The target is 2-oxo-4-hydroxy-4-carboxy-5-ureidoimidazoline decarboxylase from Actinomycetes.

Target sequence: MCVLAGVELSEADLAACCASRRWVAAVGGHRDPAALRAASRRALDELAWADIEEALAAHPRIGERAGGGGREAGWSRGEQSGMDGAAAELREALAEGNRAYEERFGHVFLIRASGRSALEMLAELRERLRNDPETERAVVRRELAEIVDLRLAKLVKESR

Starting nanobody, numbered sequentially along the chain: EVQLVESGGGVVQPGGSLRLSCAASGFTFSDYDMYWYRQAAGIERELIASISPRGFAEYVDSVKGRFTISRDNSENTMYLQMNSLRAEDTGLYYCAAFQLSNGEVTQYWGQGTLVTVSS

Backbone model:
């Protein structure tokens, strides 16, 4: 049997990838990794904004440590490794940016932090603060899709 | 009218040095975070360095140790000293200014100055 013939994934495992209950329901039951990934992208495209907001509520602010010992919290801490050793002034600038972003858009600043430095994330936050709401929602959807895809890959690997 | 005008670009051999300037007018320069970006042909613009109003500088890994960003608030000018230049540093270099004040975001861009590193 090929190692990739199938995986067993619980609703809790899926929720660690994306906290939208509608997404979890749409991708639940897929055992083939390729089919799972395709279902995920399709489901994300179909989510209403309220479902996107539900998913965003599970994400910590950039620069804040995710608490807890669960799978999602561990992934969140690893994804923000570019914040390790960031100077206090840079962290303070990120905190200021997060406050302004949340005031303007009504949700946390979401970015695929994996592979980005603290400086790069701050610059992106500041550029996106200028977006109109419709442009920013499209960016959020794109960033969320990238995060979910990366987490699904981790989930499949860890479930073997 | 707000202006950011880059200068100091040119052709230089590998290992050489250049000093770029960004002259600002039309806004309170000392209140703004300042940035250098560069753009190679066919590639998206990339962040190089930033410097805060108080002079706190940050760099991306690819230029650390070779480039130094600085600012002179009395002259409304930001600088980029580029040493040990490499072929991959070739590109159009832009300055940018950013301010977040009272929940309002302001950002300005320059037109760029060309740096060519070739033997």

All structures and binding outcomes here are computational predictions, and none has been measured.

The first candidate carries F56N in CDR2, where phenylalanine rests against the target's A87 and E89. Predicted affinity for the target improves. N56 hydrogen-bonds to E89, and the binder's V60 gains contact with target E120. An amide probably suits the acidic E89 better than an aromatic ring does. This becomes the working design.

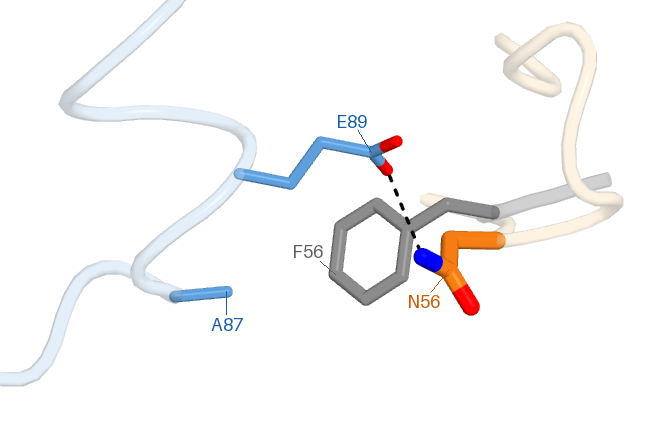
F56N beside target A87 and E89, with the old side chain gray, the new one orange and target residues blue. Throughout, dashed lines are the polar contacts of just the one model drawn; some don't hold up in repeat predictions, and the text doesn't count them.

Next come L100I and Q107T in CDR3. The leucine touches target E96 and A100, and the glutamine lies against target R130. My read of the prediction is a large loss in affinity. No reliable binding pose emerges. Both replacements branch close to the backbone, which may disturb the loop's fit, and neither is kept.

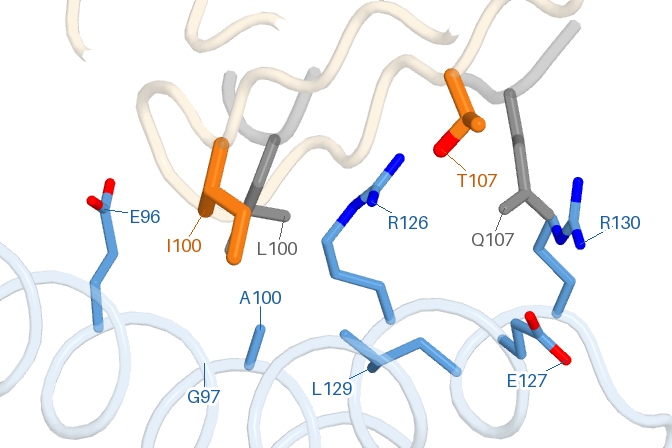
L100I and Q107T with target residues including E96, A100 and R130.

E58W replaces a CDR2 glutamate that contacts target L119, while T106Y replaces a CDR3 threonine that only grazes target R130. The computed consequence is much weaker binding. The nanobody cannot be placed with confidence. Either large ring might crowd the interface, and the working design stands.

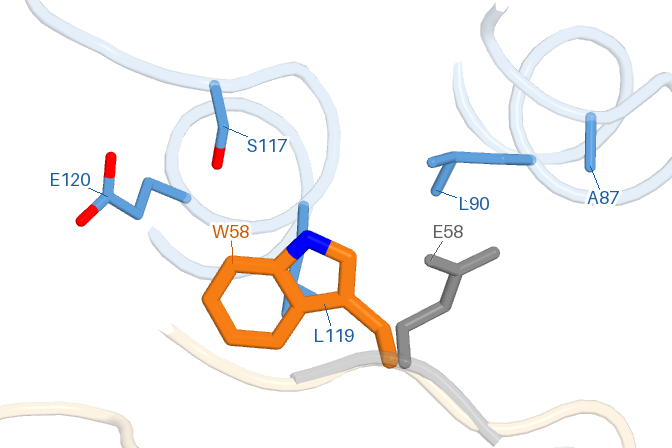
E58W, overlaid on the earlier pose, near target L90, L119 and E120.

Q107R alone changes the glutamine lying against target R130. Modelled affinity falls sharply, and the mutation is set aside. With no dependable pose, the contacts cannot explain why arginine fares poorly in this sequence.

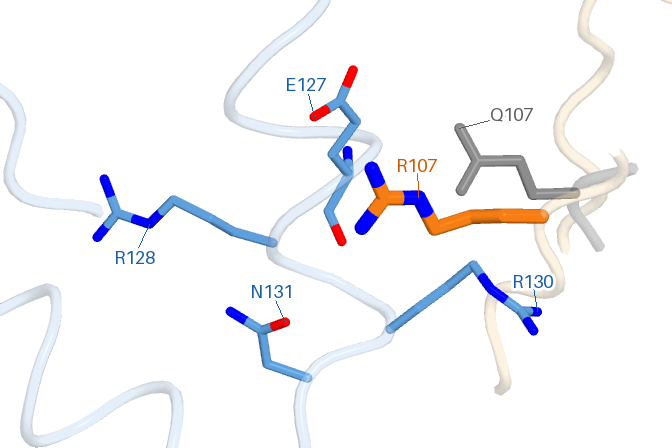
Q107R, overlaid on the earlier pose, near target E127 and R130.

N56H and F98K alter the hydrogen-bond partner of target E89 and the CDR3 ring against target R126. I read the prediction as a large loss, so both are dropped. The binding geometry is uncertain. Lysine beside R126 could be repelled, though histidine may share the blame.

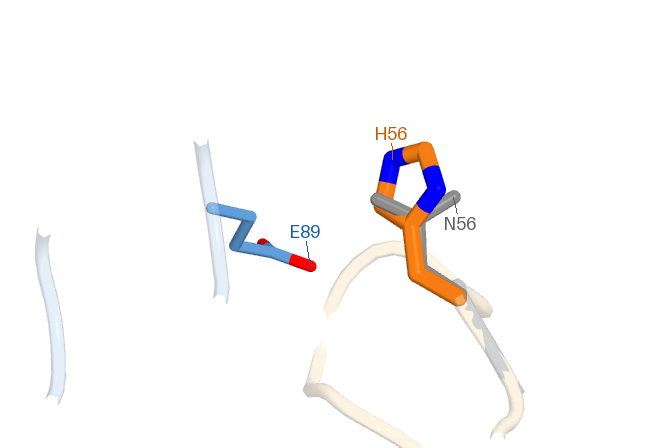
N56H, overlaid on the earlier pose, beside target E89.

D33E lengthens the CDR1 acid that forms a salt bridge with target R126, and R54G removes a CDR2 side chain that now only brushes target E89. For this pair, predicted binding worsens greatly. No convincing complex forms in the model. The bridge may need aspartate's shorter reach, or glycine may loosen CDR2. The working design still carries only F56N.

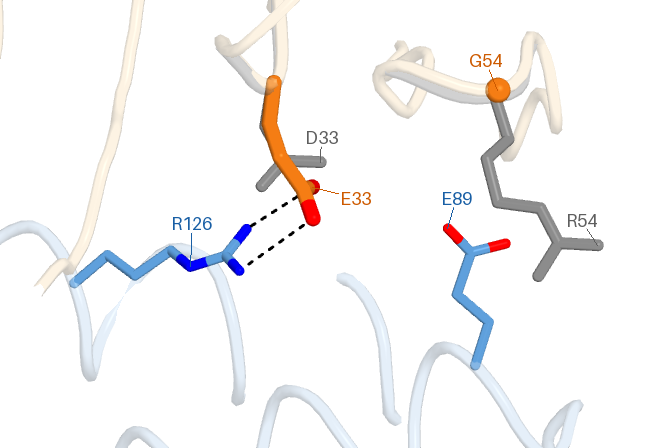
D33E and R54G with target E89 and R126.

Now consider Q99R, V105P and Q107R together in CDR3. Q99 has no lasting target contact, V105 touches target L129 and R130, and Q107 also meets R130. Expected affinity improves, and all three enter the working design.

R107 forms a salt bridge with target E127 while staying against R130. P105 keeps the valine's contacts, and R99 still has no steady partner. Elsewhere, binder L100 reaches target L129, and binder E104 forms a salt bridge with target R104. Since Q107R alone fares badly, its effect depends on its companions. Perhaps proline shapes the loop so that these bridges can form, but its role is not separated from that of R99.

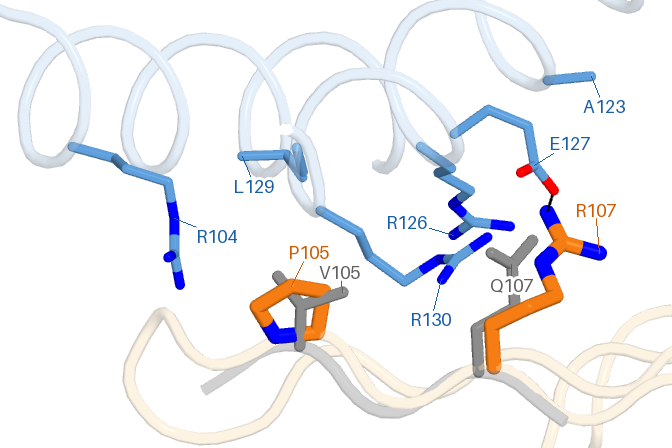
V105P and Q107R with target residues including R104, E127, L129 and R130.

The next candidate combines N56Q, L100F and R107N. On the target, N56 bonds to E89, L100 touches E96, A100 and L129, and R107 meets E127 and R130. My read is a steep drop in predicted affinity, and the candidate is discarded. Its pose is unresolved. Asparagine cannot keep the salt bridge to E127, and the other two replacements may be too large.

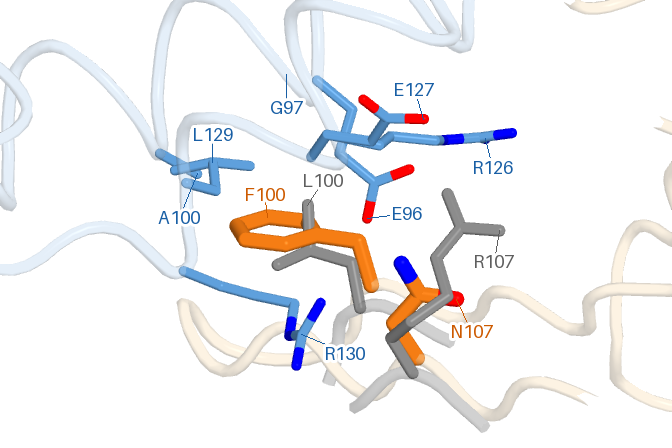
L100F and R107N with target residues including E96, A100, E127 and R130.

S101A removes a hydroxyl from a CDR3 residue with no stable target contact. The modelled consequence is far weaker binding, so serine stays. No trustworthy pose is found, and the contacts do not explain the loss. Serine might support the loop's own shape.

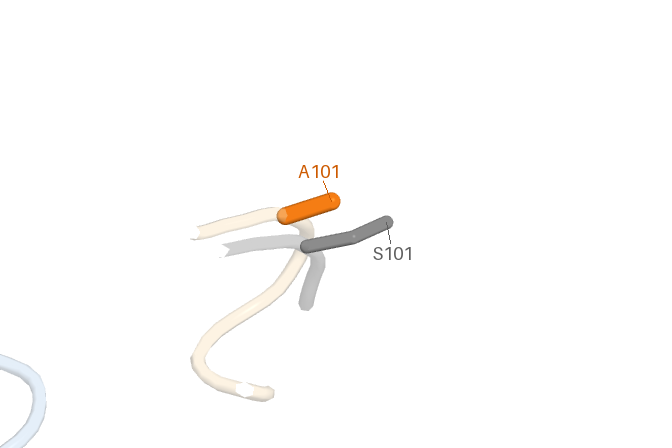
S101A, with no target residue close enough to draw.

F98E, L100Y and R107K change the ring against target R126, the leucine against target E96, A100 and L129, and the arginine paired with target E127. Computed affinity is much worse, and none is retained. The complex is poorly defined. Glutamate might seem a natural partner for R126, but this combination cannot tell us its individual effect.

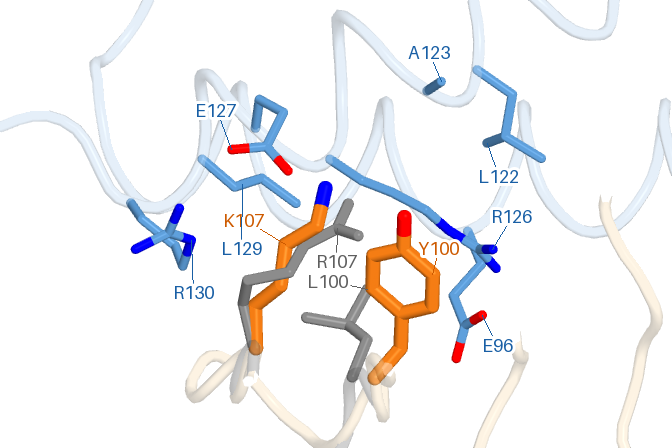
L100Y and R107K, overlaid on the earlier pose, near target E96, R126, E127 and L129.

L100Y now appears alone, replacing the leucine against target E96, A100 and L129. I read this prediction as another large loss, and leucine stays. Tyrosine by itself is enough to leave the pose uncertain, probably because its ring fits poorly against these helical residues.

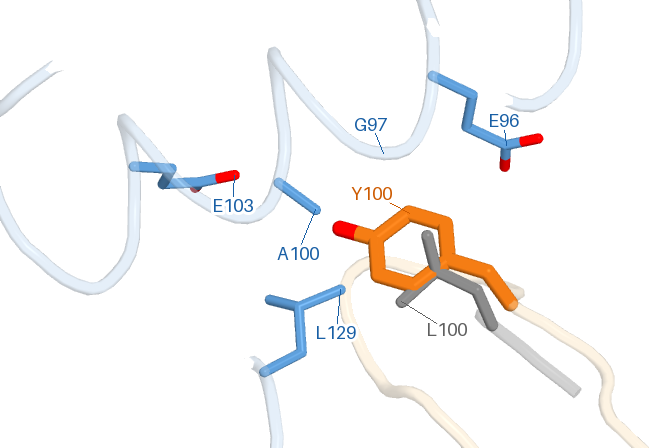
L100Y with target residues including E96, A100 and L129.

D33Q, Y59V and L100R change the acid paired with target R126, a CDR2 tyrosine skimming target L119, and the same CDR3 leucine. Together they are predicted to weaken binding greatly, and the working design is unchanged. There is no clear pose. Losing the charge at position 33 or adding a long, charged chain at 100 could each be costly.

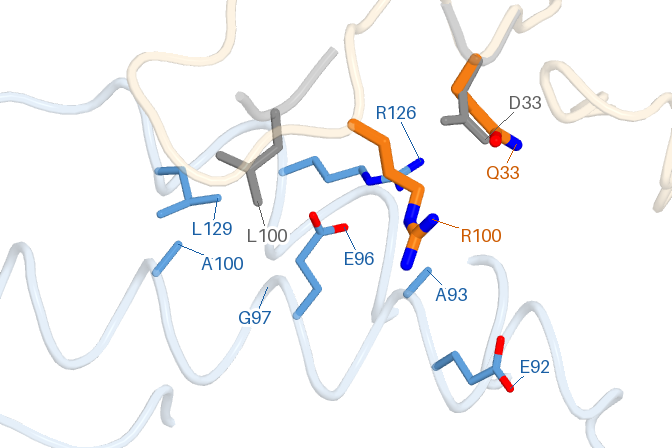
L100R and D33Q, overlaid on the earlier pose, near target E96, A100 and R126.

N56R replaces the asparagine hydrogen-bonded to target E89. Predicted affinity drops steeply, so asparagine remains. The model finds no reliable arrangement despite the opposite charges. Arginine may be too long here, especially with the binder's R54 already paired with E89.

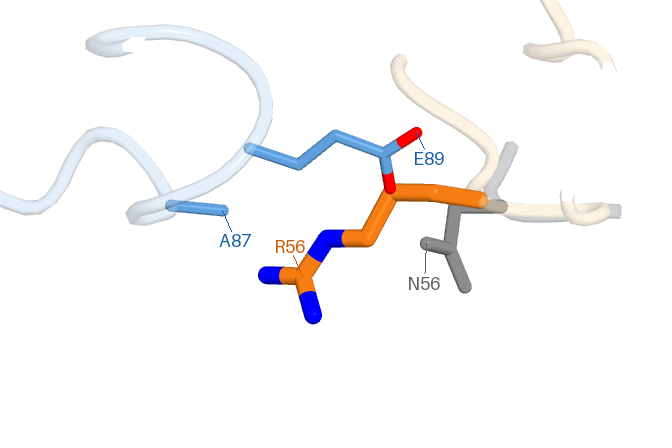
N56R beside target A87 and E89.

R54F, N56S and L100I alter the salt bridge and a hydrogen bond to target E89, along with the leucine against target E96, A100 and L129. My read is a large computed loss, and all three are dropped. The placement is doubtful. Weaker polar contact with E89 is one possible cause, and isoleucine's different branching is another.

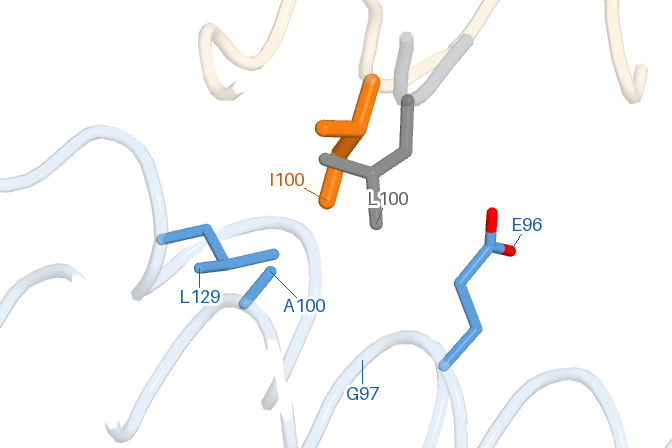
L100I, overlaid on the earlier pose, near target E96, G97, A100 and L129.

A57P changes a CDR2 residue without a steady target partner, while R107W replaces the arginine that bridges to target E127 and touches R130. For this pair, modelled binding improves, and both join the working design.

W107 lies against target R126, E127 and R130 and hydrogen-bonds to the backbone of R126. P57 still makes no lasting contact. The broad indole and its NH donor plausibly more than repay the lost salt bridge, although proline may also help by stiffening CDR2.

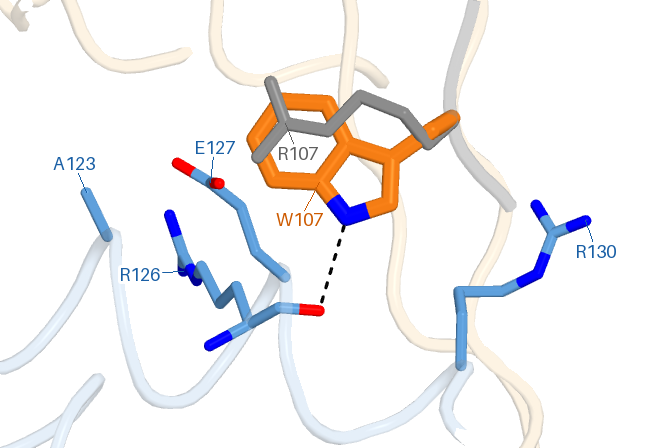
R107W with target A123, R126, E127 and R130.

L100N and P105M replace the leucine now touching target E96 and A100 and the proline against target L129 and R130. Expected affinity worsens, and neither is kept. M105 preserves the proline's contacts, but N100 only grazes E96, and the bridge from binder E104 to target R104 disappears. Poorer packing at 100 and a looser loop may both contribute.

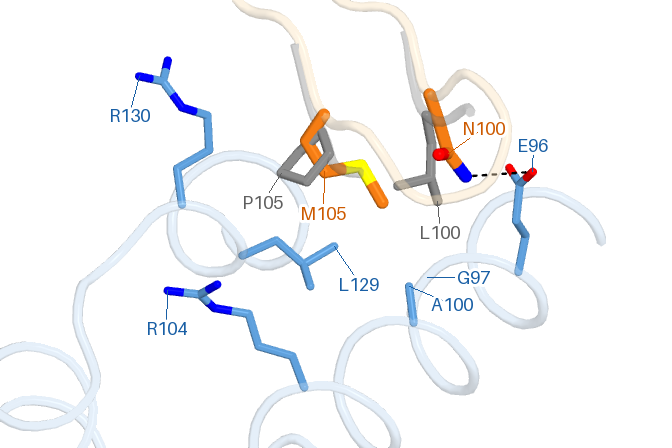
P105M and L100N with target residues including E96, A100, R104, L129 and R130.

E58N replaces the glutamate lying against target L90 and L119. My read of the prediction is probably no real difference, and the working design keeps glutamate. N58 touches only L119, suggesting that neither the charge nor the L90 contact is essential.

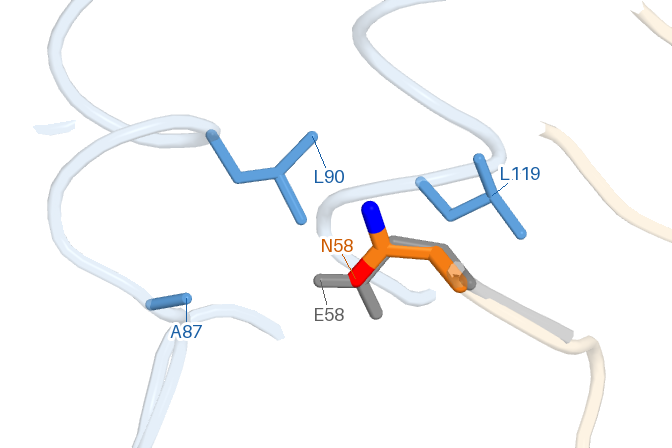
E58N with target A87, L90 and L119.

The best design overall carries F56N, A57P, Q99R, V105P and Q107W. Its interface is modelled with confidence, and it is predicted to bind far better than the starting nanobody.

Final sequence: EVQLVESGGGVVQPGGSLRLSCAASGFTFSDYDMYWYRQAAGIERELIASISPRGNPEYVDSVKGRFTISRDNSENTMYLQMNSLRAEDTGLYYCAAFRLSNGEPTWYWGQGTLVTVSS

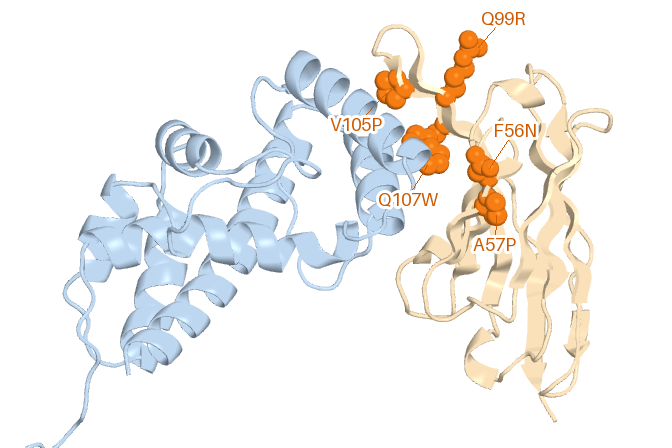
The final complex, with the target pale blue, the binder pale orange and the side chains that differ from the start as orange spheres.

The predictions favor a binder that surrounds target R126 with an aspartate at 33, a hydrogen-bonding tyrosine at 35 and aromatic rings at 98 and 107. Tryptophan at 107 also covers target R130 and E127, with binder Y37 hydrogen-bonding to the latter. At target E89, they favor a polar cluster of S52, R54 and a short amide at 56. The binder's L47, E58 and V60 cover the patch around target L90, L119 and E120, and position 58 also accepts asparagine.

In CDR3, the favored arrangement has leucine at 100 against target E96 and A100, glutamate at 104 paired with target R104, and proline at 105 against target L129 and R130. The clearest mutations to avoid on these predictions are N56R, L100Y and S101A, each very costly alone, even though S101 has no steady target contact. Arginine at 107 is favored over glutamine only alongside Q99R and V105P, so a side chain there is best judged together with the loop that presents it.